Designing a nanobody against an archaeal SpoVT-AbrB domain-containing protein

The target is a SpoVT-AbrB domain-containing protein from Archaea, or possibly one domain of it: MLKKCPMCGGGALVRKKVDETMFGVKLGRFPAWVCNRCGESFTDENTTQSIIDHAKQKGIWGLGKKVKVVKSGNSLVVRIPKEIADFMKLEKGQELFIQPEGKSKITVEI

The starting nanobody, numbered sequentially rather than by an antibody scheme: EVQLVESGGRLVRTGGSLRLSCAASGRTDSIDTMGWFRQAPGKEREVVAAIKLLRGSTWHADFVKGRFTISRDNAKNTVYLQMNSLKPEDTAVYYCAALPYGVTSWGSSAYWGQGTQVTVSS

Structure prediction before any mutation:
Amino acid sequence: MLKKCPMCGGGALVRKKVDETMFGVKLGRFPAWVCNRCGESFTDENTTQSIIDHAKQKGIWGLGKKVKVVKSGNSLVVRIPKEIADFMKLEKGQELFIQPEGKSKITVEI
Amino acid sequence: EVQLVESGGRLVRTGGSLRLSCAASGRTDSIDTMGWFRQAPGKEREVVAAIKLLRGSTWHADFVKGRFTISRDNAKNTVYLQMNSLKPEDTAVYYCAALPYGVTSWGSSAYWGQGTQVTVSS
């Protein structure tokens, strides 16, 4: 019997290579155990480190940042971290389109 | 080694809401997946929800879909379970668990918290 999926409890894990992406950037194909029911994948420590190393080589490791809302006059401001601004090639004076997505997300389009 | 500390369990009324937290410490960079389990008196422990920490993908058991939501804050090494529309049958001890990379079973190779009691009154 193949290993049972720890994510969903109902599927079996099948060995295969999966495409990995992070922030829309392709990192390559890596060997993994993939659940045949829920589709979730599991990698060993060495493969996981290789995925992280590829993300670091592409300069995207750690781009997810915690930021604080800051008050500026009558409005609120969120500072875009330098690393995110550099990755997205944002410039001073650039116009963006900002809108809410539900009550828990804000979308900013370049 | 990884240590897990749950919090937030309490008594709530039917239809109420509650948020559980599970803070992880130690070698948290070795954790692949975290999950919430529950065990009611006289019943077997059952998985409620799980989340892949790096990828962020989630899974929820059918009996809680639409009512419970698992989420994460990787900066705090914390996983949450938002519980809405609570029913008396949700009464249980809720456990947080963590799977290291390379571990695919929630058995003795997983890390477990000590549990937090949730009680839903009529």

All structures and binding effects described here are computed predictions, not experimental observations.

Variant 1. The change is Thr33Val in the binder's CDR1, where threonine only grazes target Met7 and Phe42. Predicted binding is improved, and this variant becomes the running best. Valine now rests against the ring of target Phe42. It has nearly the shape of threonine, with a methyl in place of the hydroxyl, so it probably suits this nonpolar patch better without needing extra room.

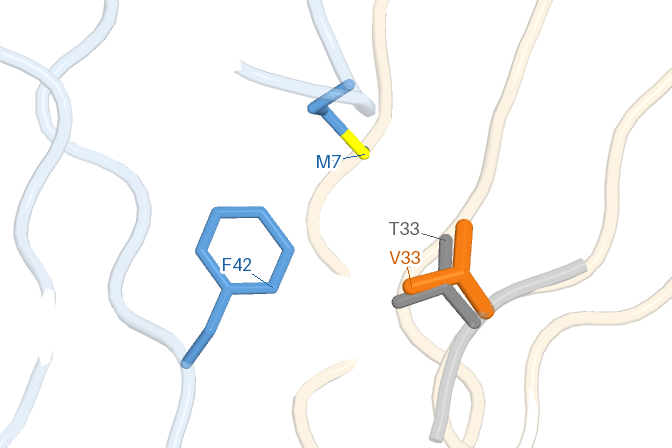
Thr33Val beside target Met7 and Phe42, with the old side chain in gray, the new one in orange and target residues in blue. Each close-up shows one of several predicted models, with close polar atoms joined by dashes; the text follows the consensus of the predictions, so the two can differ.

Variant 2. Arg55Asp changes a CDR2 arginine that forms salt bridges with target Glu20 and Glu40 and a hydrogen bond with Ser41. The calculation strongly disfavors it, and Arg55 stays. The variant cannot be placed reliably on the target, so its contacts are unknown. A likely cause is the charge reversal, which would turn attraction to the glutamates into repulsion.

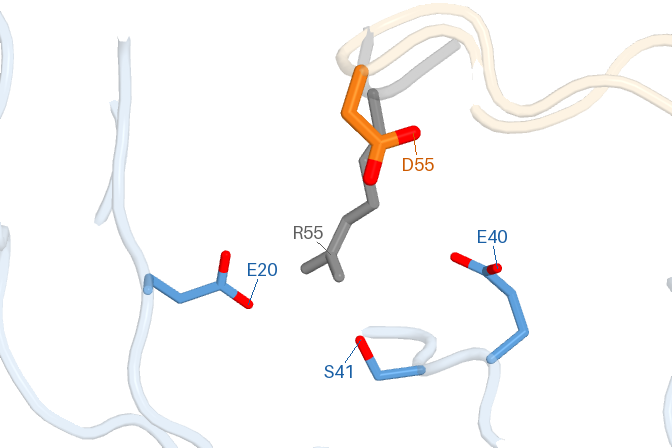
Arg55Asp with target Glu20, Glu40 and Ser41.

Variant 3. Trp106Val lies in CDR3, where tryptophan sits against target Pro6 and hydrogen-bonds to its backbone. This variant scores far below the running best and is dropped. No dependable bound arrangement emerges. Valine has neither a broad ring to lay against proline nor a side-chain hydrogen-bond donor, and either absence could matter.

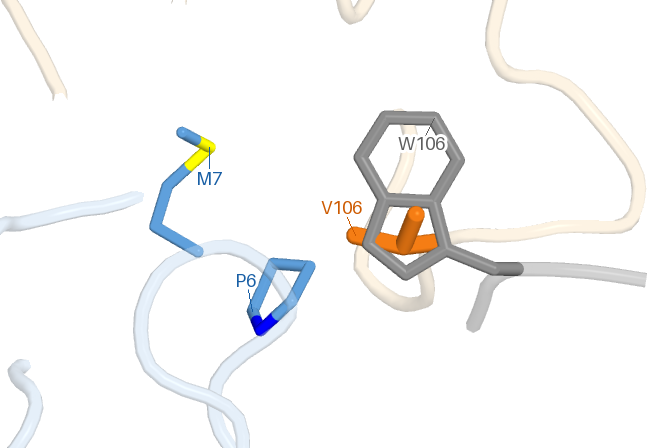
Trp106Val near target Pro6 and Met7.

Variant 4. Thr104Gln replaces a CDR3 threonine in contact with target Pro6 and Leu13. Predicted binding is reduced, so the change is not kept. Glutamine retains only the Leu13 contact. Elsewhere, binder Val33 leaves target Phe42, and target Lys66 trades its salt bridge with binder Asp73 for a hydrogen bond to the backbone of binder Ala75. A flexible, polar amide may fit this nonpolar surface poorly and shift the whole binder.

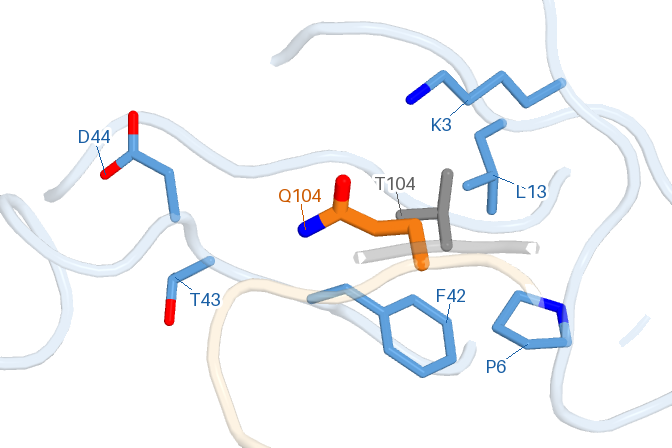
Thr104Gln among target residues including Pro6, Leu13 and Phe42.

Variant 5. Gly102Ala adds a methyl group to a CDR3 residue whose backbone hydrogen-bonds to the backbone of target Thr43. The change is predicted to be harmful, and glycine remains. Alanine touches target Asp44, but the backbone bond is gone. Glycine probably allows a close approach or a loop shape that even a small side chain disturbs.

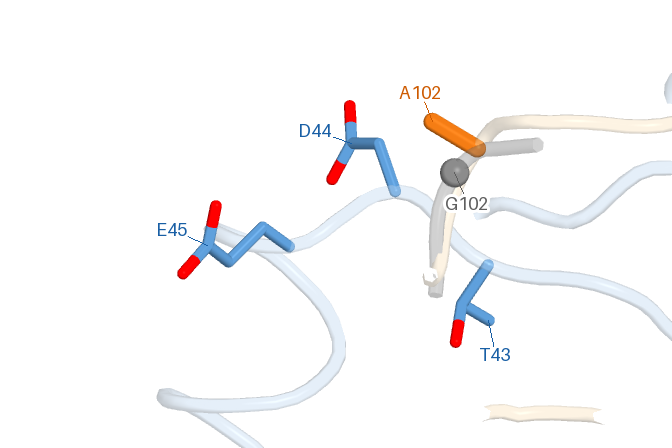
Gly102Ala alongside target Thr43, Asp44 and Glu45.

Variant 6. Asp29Lys reverses the charge of a CDR1 residue that has no lasting contact with the target. It scores above the running best and is carried forward with Val33. Lysine makes no stable contact either, so direct interactions do not explain the gain. One possibility is a longer-range attraction to acidic target residues such as Asp44 and Glu45.

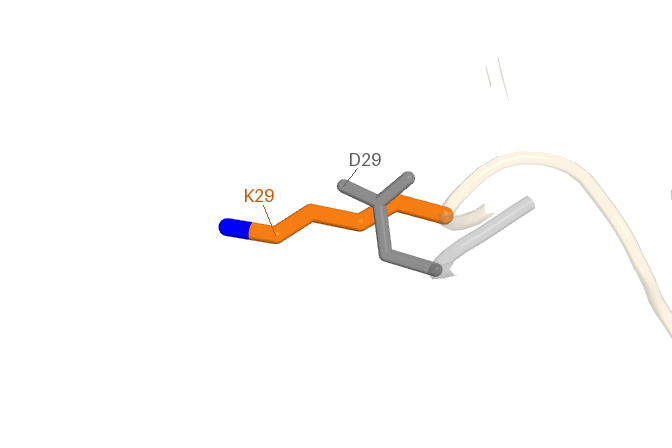
Asp29Lys, with no target residue near enough to be drawn.

Variant 7. Trp106Val is now made in the design carrying Lys29, where tryptophan still lies against target Pro6 and bonds to its backbone. Predicted binding is greatly reduced, and Trp106 is retained. Valine touches Pro6 but cannot supply the hydrogen bond. Binder Thr104 also moves from target Pro6 and Phe42 to Lys3, which suggests that tryptophan both grips the target and positions the surrounding loop.

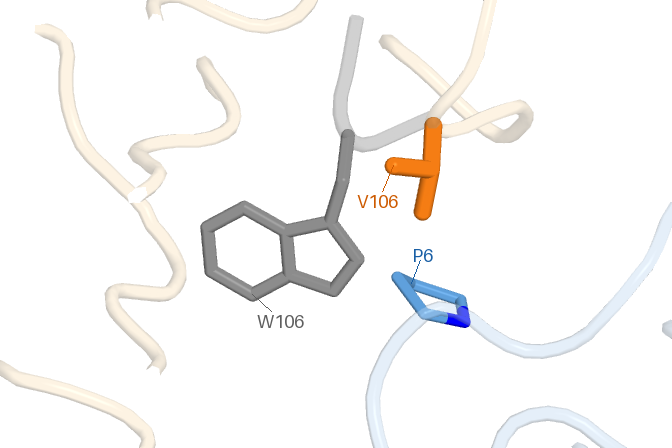
Trp106Val next to target Pro6.

Variant 8. Leu99Gly removes a CDR3 side chain that leans on target Pro6. The variant is heavily disfavored by the calculation and is discarded. Its placement is too uncertain for contacts to be read. Glycine would leave a gap beside the proline and loosen the loop, both plausible reasons for the loss.

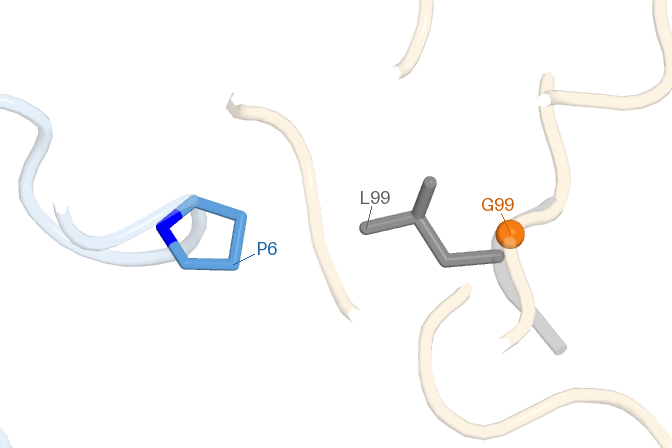
Leu99Gly laid onto the earlier design's pose, with target Pro6.

Variant 9. Tyr101Phe takes the hydroxyl off a CDR3 ring that lies along target Asp44, Glu45 and Thr48. Predicted binding is essentially unchanged, and the running best keeps tyrosine. Phenylalanine loses Asp44 but still meets the target helix at Glu45 and Thr48. The hydroxyl therefore seems to add little to what the ring provides.

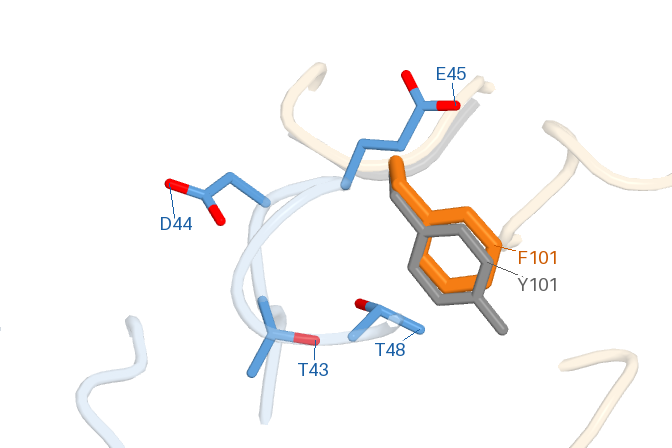
Tyr101Phe with target Thr43, Asp44, Glu45 and Thr48.

Variant 10. Thr104Ser trims a methyl from the CDR3 threonine, which in the running best touches target Pro6, Leu13 and Phe42. The calculation disfavors the change, and it is set aside. Serine contacts target Lys3 instead, and binder Gly102 loses its backbone bond to target Thr43. As with glutamine, a more polar side chain appears to hold this hydrophobic patch less well.

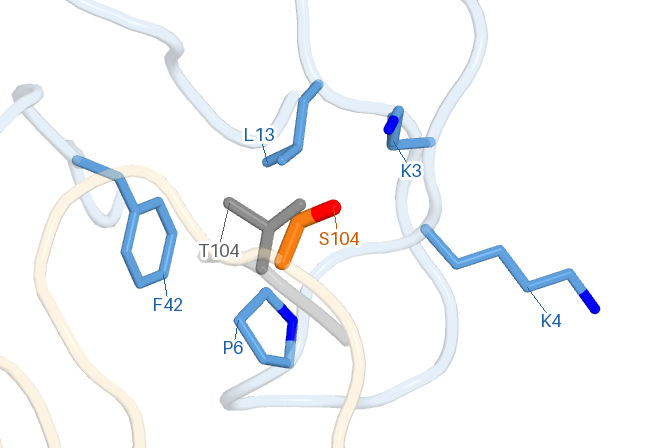
Thr104Ser amid target Lys3, Lys4, Pro6, Leu13 and Phe42.

Variant 11. Arg55His alters the CDR2 arginine, whose salt bridge at this stage is with target Glu40. The variant scores below the running best, which stays as it is. Histidine finds no consistent partner on the target. Being shorter and mostly uncharged at neutral pH, it probably lacks both the reach and the charge that this acidic region favors.

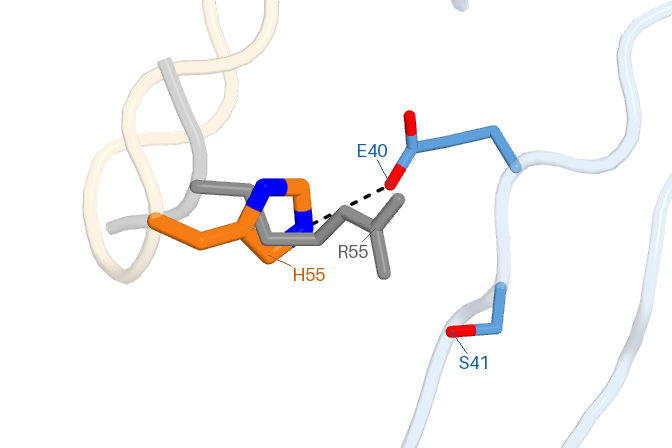
Arg55His near target Glu40 and Ser41.

Variant 12. Ser30Met lengthens a CDR1 residue that only brushes target Glu45. The change is predicted to be harmless but brings no clear gain, so serine stays. Methionine settles on no target residue. This position likely lies at the rim of the interface, where neither side chain contributes much.

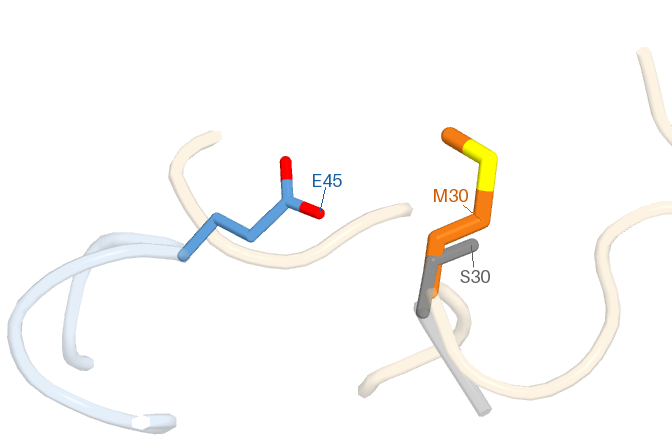
Ser30Met with target Glu45.

Variant 13. Trp59Val shrinks a CDR2 side chain that covers target Met7 and Cys8. It scores about level with the running best and is not adopted. Valine keeps the Met7 contact and gives up Cys8. A modest nonpolar group seems sufficient here, in contrast to binder position 106, where the same substitution is very costly in the calculation.

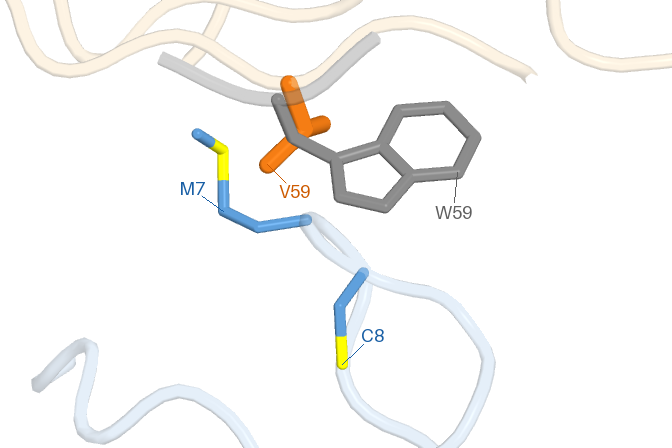
Trp59Val beside target Met7 and Cys8.

Variant 14. Asp32Gly removes a CDR1 side chain in glancing contact with target Phe42. Predicted binding is reduced, and aspartate is kept. Glycine has no persistent target contact. Target Glu40 switches its salt bridge from binder Arg55 to Lys52, while binder Thr104 comes away from target Pro6 and Phe42. These scattered effects suggest that Asp32 helps shape the binding loops.

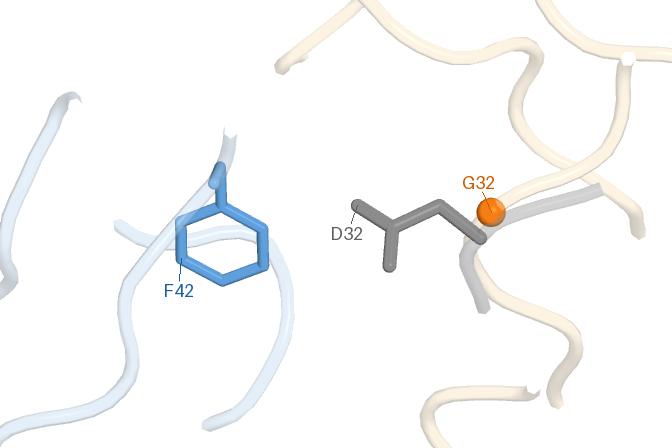
Asp32Gly near target Phe42.

Variant 15. Ile51Trp enlarges a CDR2 residue that scarcely reaches target Met7. This is predicted to be harmful, and the running best stands. Tryptophan gains no steady hold on the target, binder Val33 loses target Phe42, and binder Thr104 loses target Pro6. Isoleucine here usually points into the nanobody's own fold, so a bulky ring may displace neighboring loops.

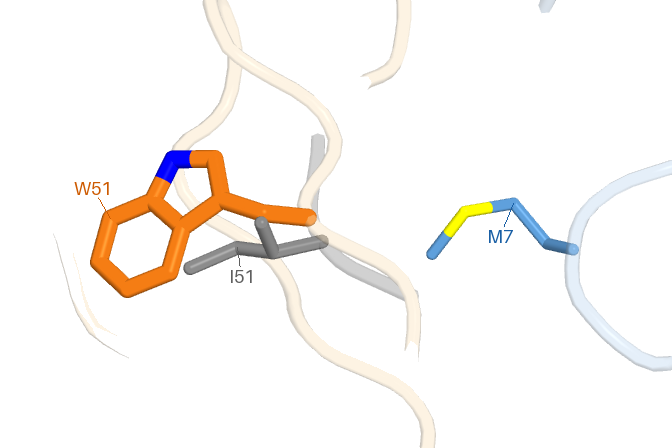
Ile51Trp with target Met7.

Variant 16. Leu99Tyr puts an aromatic ring in place of the CDR3 leucine resting on target Pro6. The variant scores far below the running best and goes no further. Tyrosine still touches Pro6, and binder Val33 gains target Met7. However, binder Gly102 loses its bond to target Thr43, and binder Thr104 loses target Pro6 and Phe42. The rigid ring is probably too large for this space and pushes CDR3 out of position.

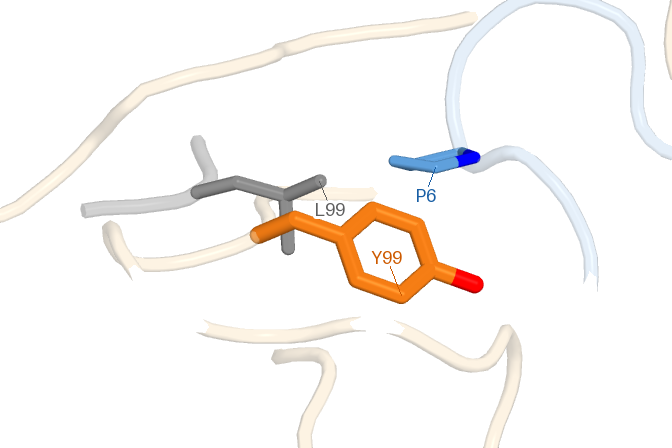
Leu99Tyr next to target Pro6.

Variant 17. Thr104Tyr puts an aromatic ring in place of the CDR3 threonine touching target Pro6, Leu13 and Phe42. It is favored by the calculation and joins Val33 and Lys29 in the running best. Tyrosine nestles against target Leu2, Leu13, Trp33 and Phe42 and hydrogen-bonds to the backbone of Asp44. Meanwhile, binder Arg55 loses its salt bridge with target Glu40 and gains a hydrogen bond to the backbone of target Thr21. The ring likely covers hydrophobic surface that threonine, serine and glutamine cannot, while still offering a polar tip.

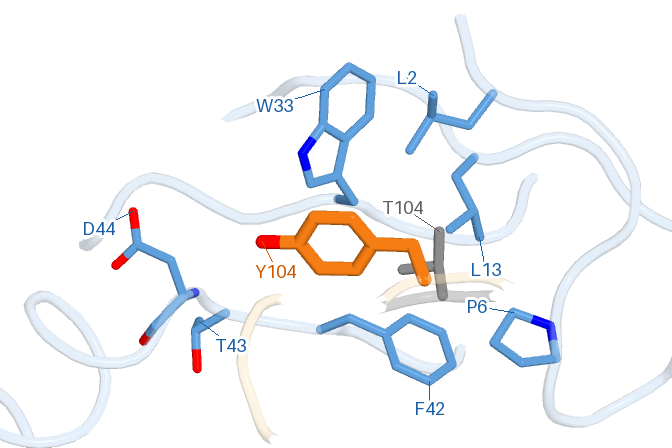
Thr104Tyr among target residues including Leu2, Leu13, Trp33, Phe42 and Asp44.

Variant 18. Leu99Met exchanges the CDR3 leucine on target Pro6 for an unbranched side chain. Predicted binding is about the same, so leucine remains. Methionine contacts target Pro6 and Phe42, and binder Tyr104 also reaches target Thr43, though these additions bring no evident benefit. Taken with glycine and tyrosine, this result points to a preference for a medium-sized nonpolar residue.

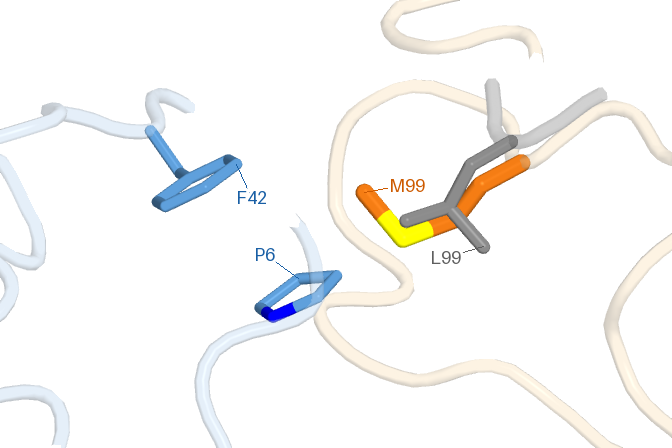
Leu99Met with target Pro6 and Phe42.

The best design overall is variant 17, carrying Asp29Lys + Thr33Val + Thr104Tyr. It scores far above the starting nanobody, and its interface is predicted with moderate confidence.

Its sequence is: EVQLVESGGRLVRTGGSLRLSCAASGRTKSIDVMGWFRQAPGKEREVVAAIKLLRGSTWHADFVKGRFTISRDNAKNTVYLQMNSLKPEDTAVYYCAALPYGVYSWGSSAYWGQGTQVTVSS

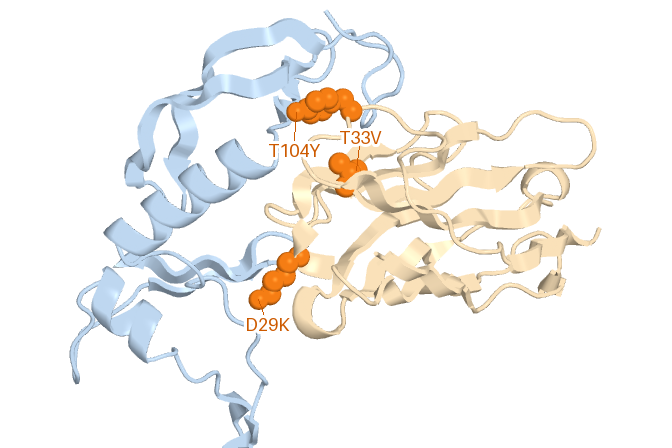
The whole final complex, with the target in pale blue, the binder in pale orange and the side chains that differ from the start as orange spheres.

Against this target, the predictions favor a binder whose CDR3 covers the nonpolar surface around target Pro6, Leu13 and Phe42 while hydrogen-bonding to the nearby backbone. On the binder, that means tryptophan at 106, tyrosine at 104, glycine at 102, and a medium-sized hydrophobic residue, leucine or methionine, at 99. Valine at 33 extends the nonpolar contact from CDR1.

The predictions also favor positive charge at two binder positions: arginine at 55, facing target Glu20 and Glu40, and lysine at 29, although no direct contact accounts for the latter. Other binder positions are more permissive, with phenylalanine tolerated at 101, valine at 59 and methionine at 30.

The changes most strongly disfavored in the binder are an acidic residue at 55, valine in place of the ring at 106, and either no side chain or a bulky aromatic one at 99. The predictions also argue against serine or glutamine at 104, histidine at 55 and alanine at 102. Binder Asp32 and Ile51 deserve caution too: they hardly touch the target, yet glycine at 32 and tryptophan at 51 each reduce predicted binding, probably by disturbing the loops that carry the interface.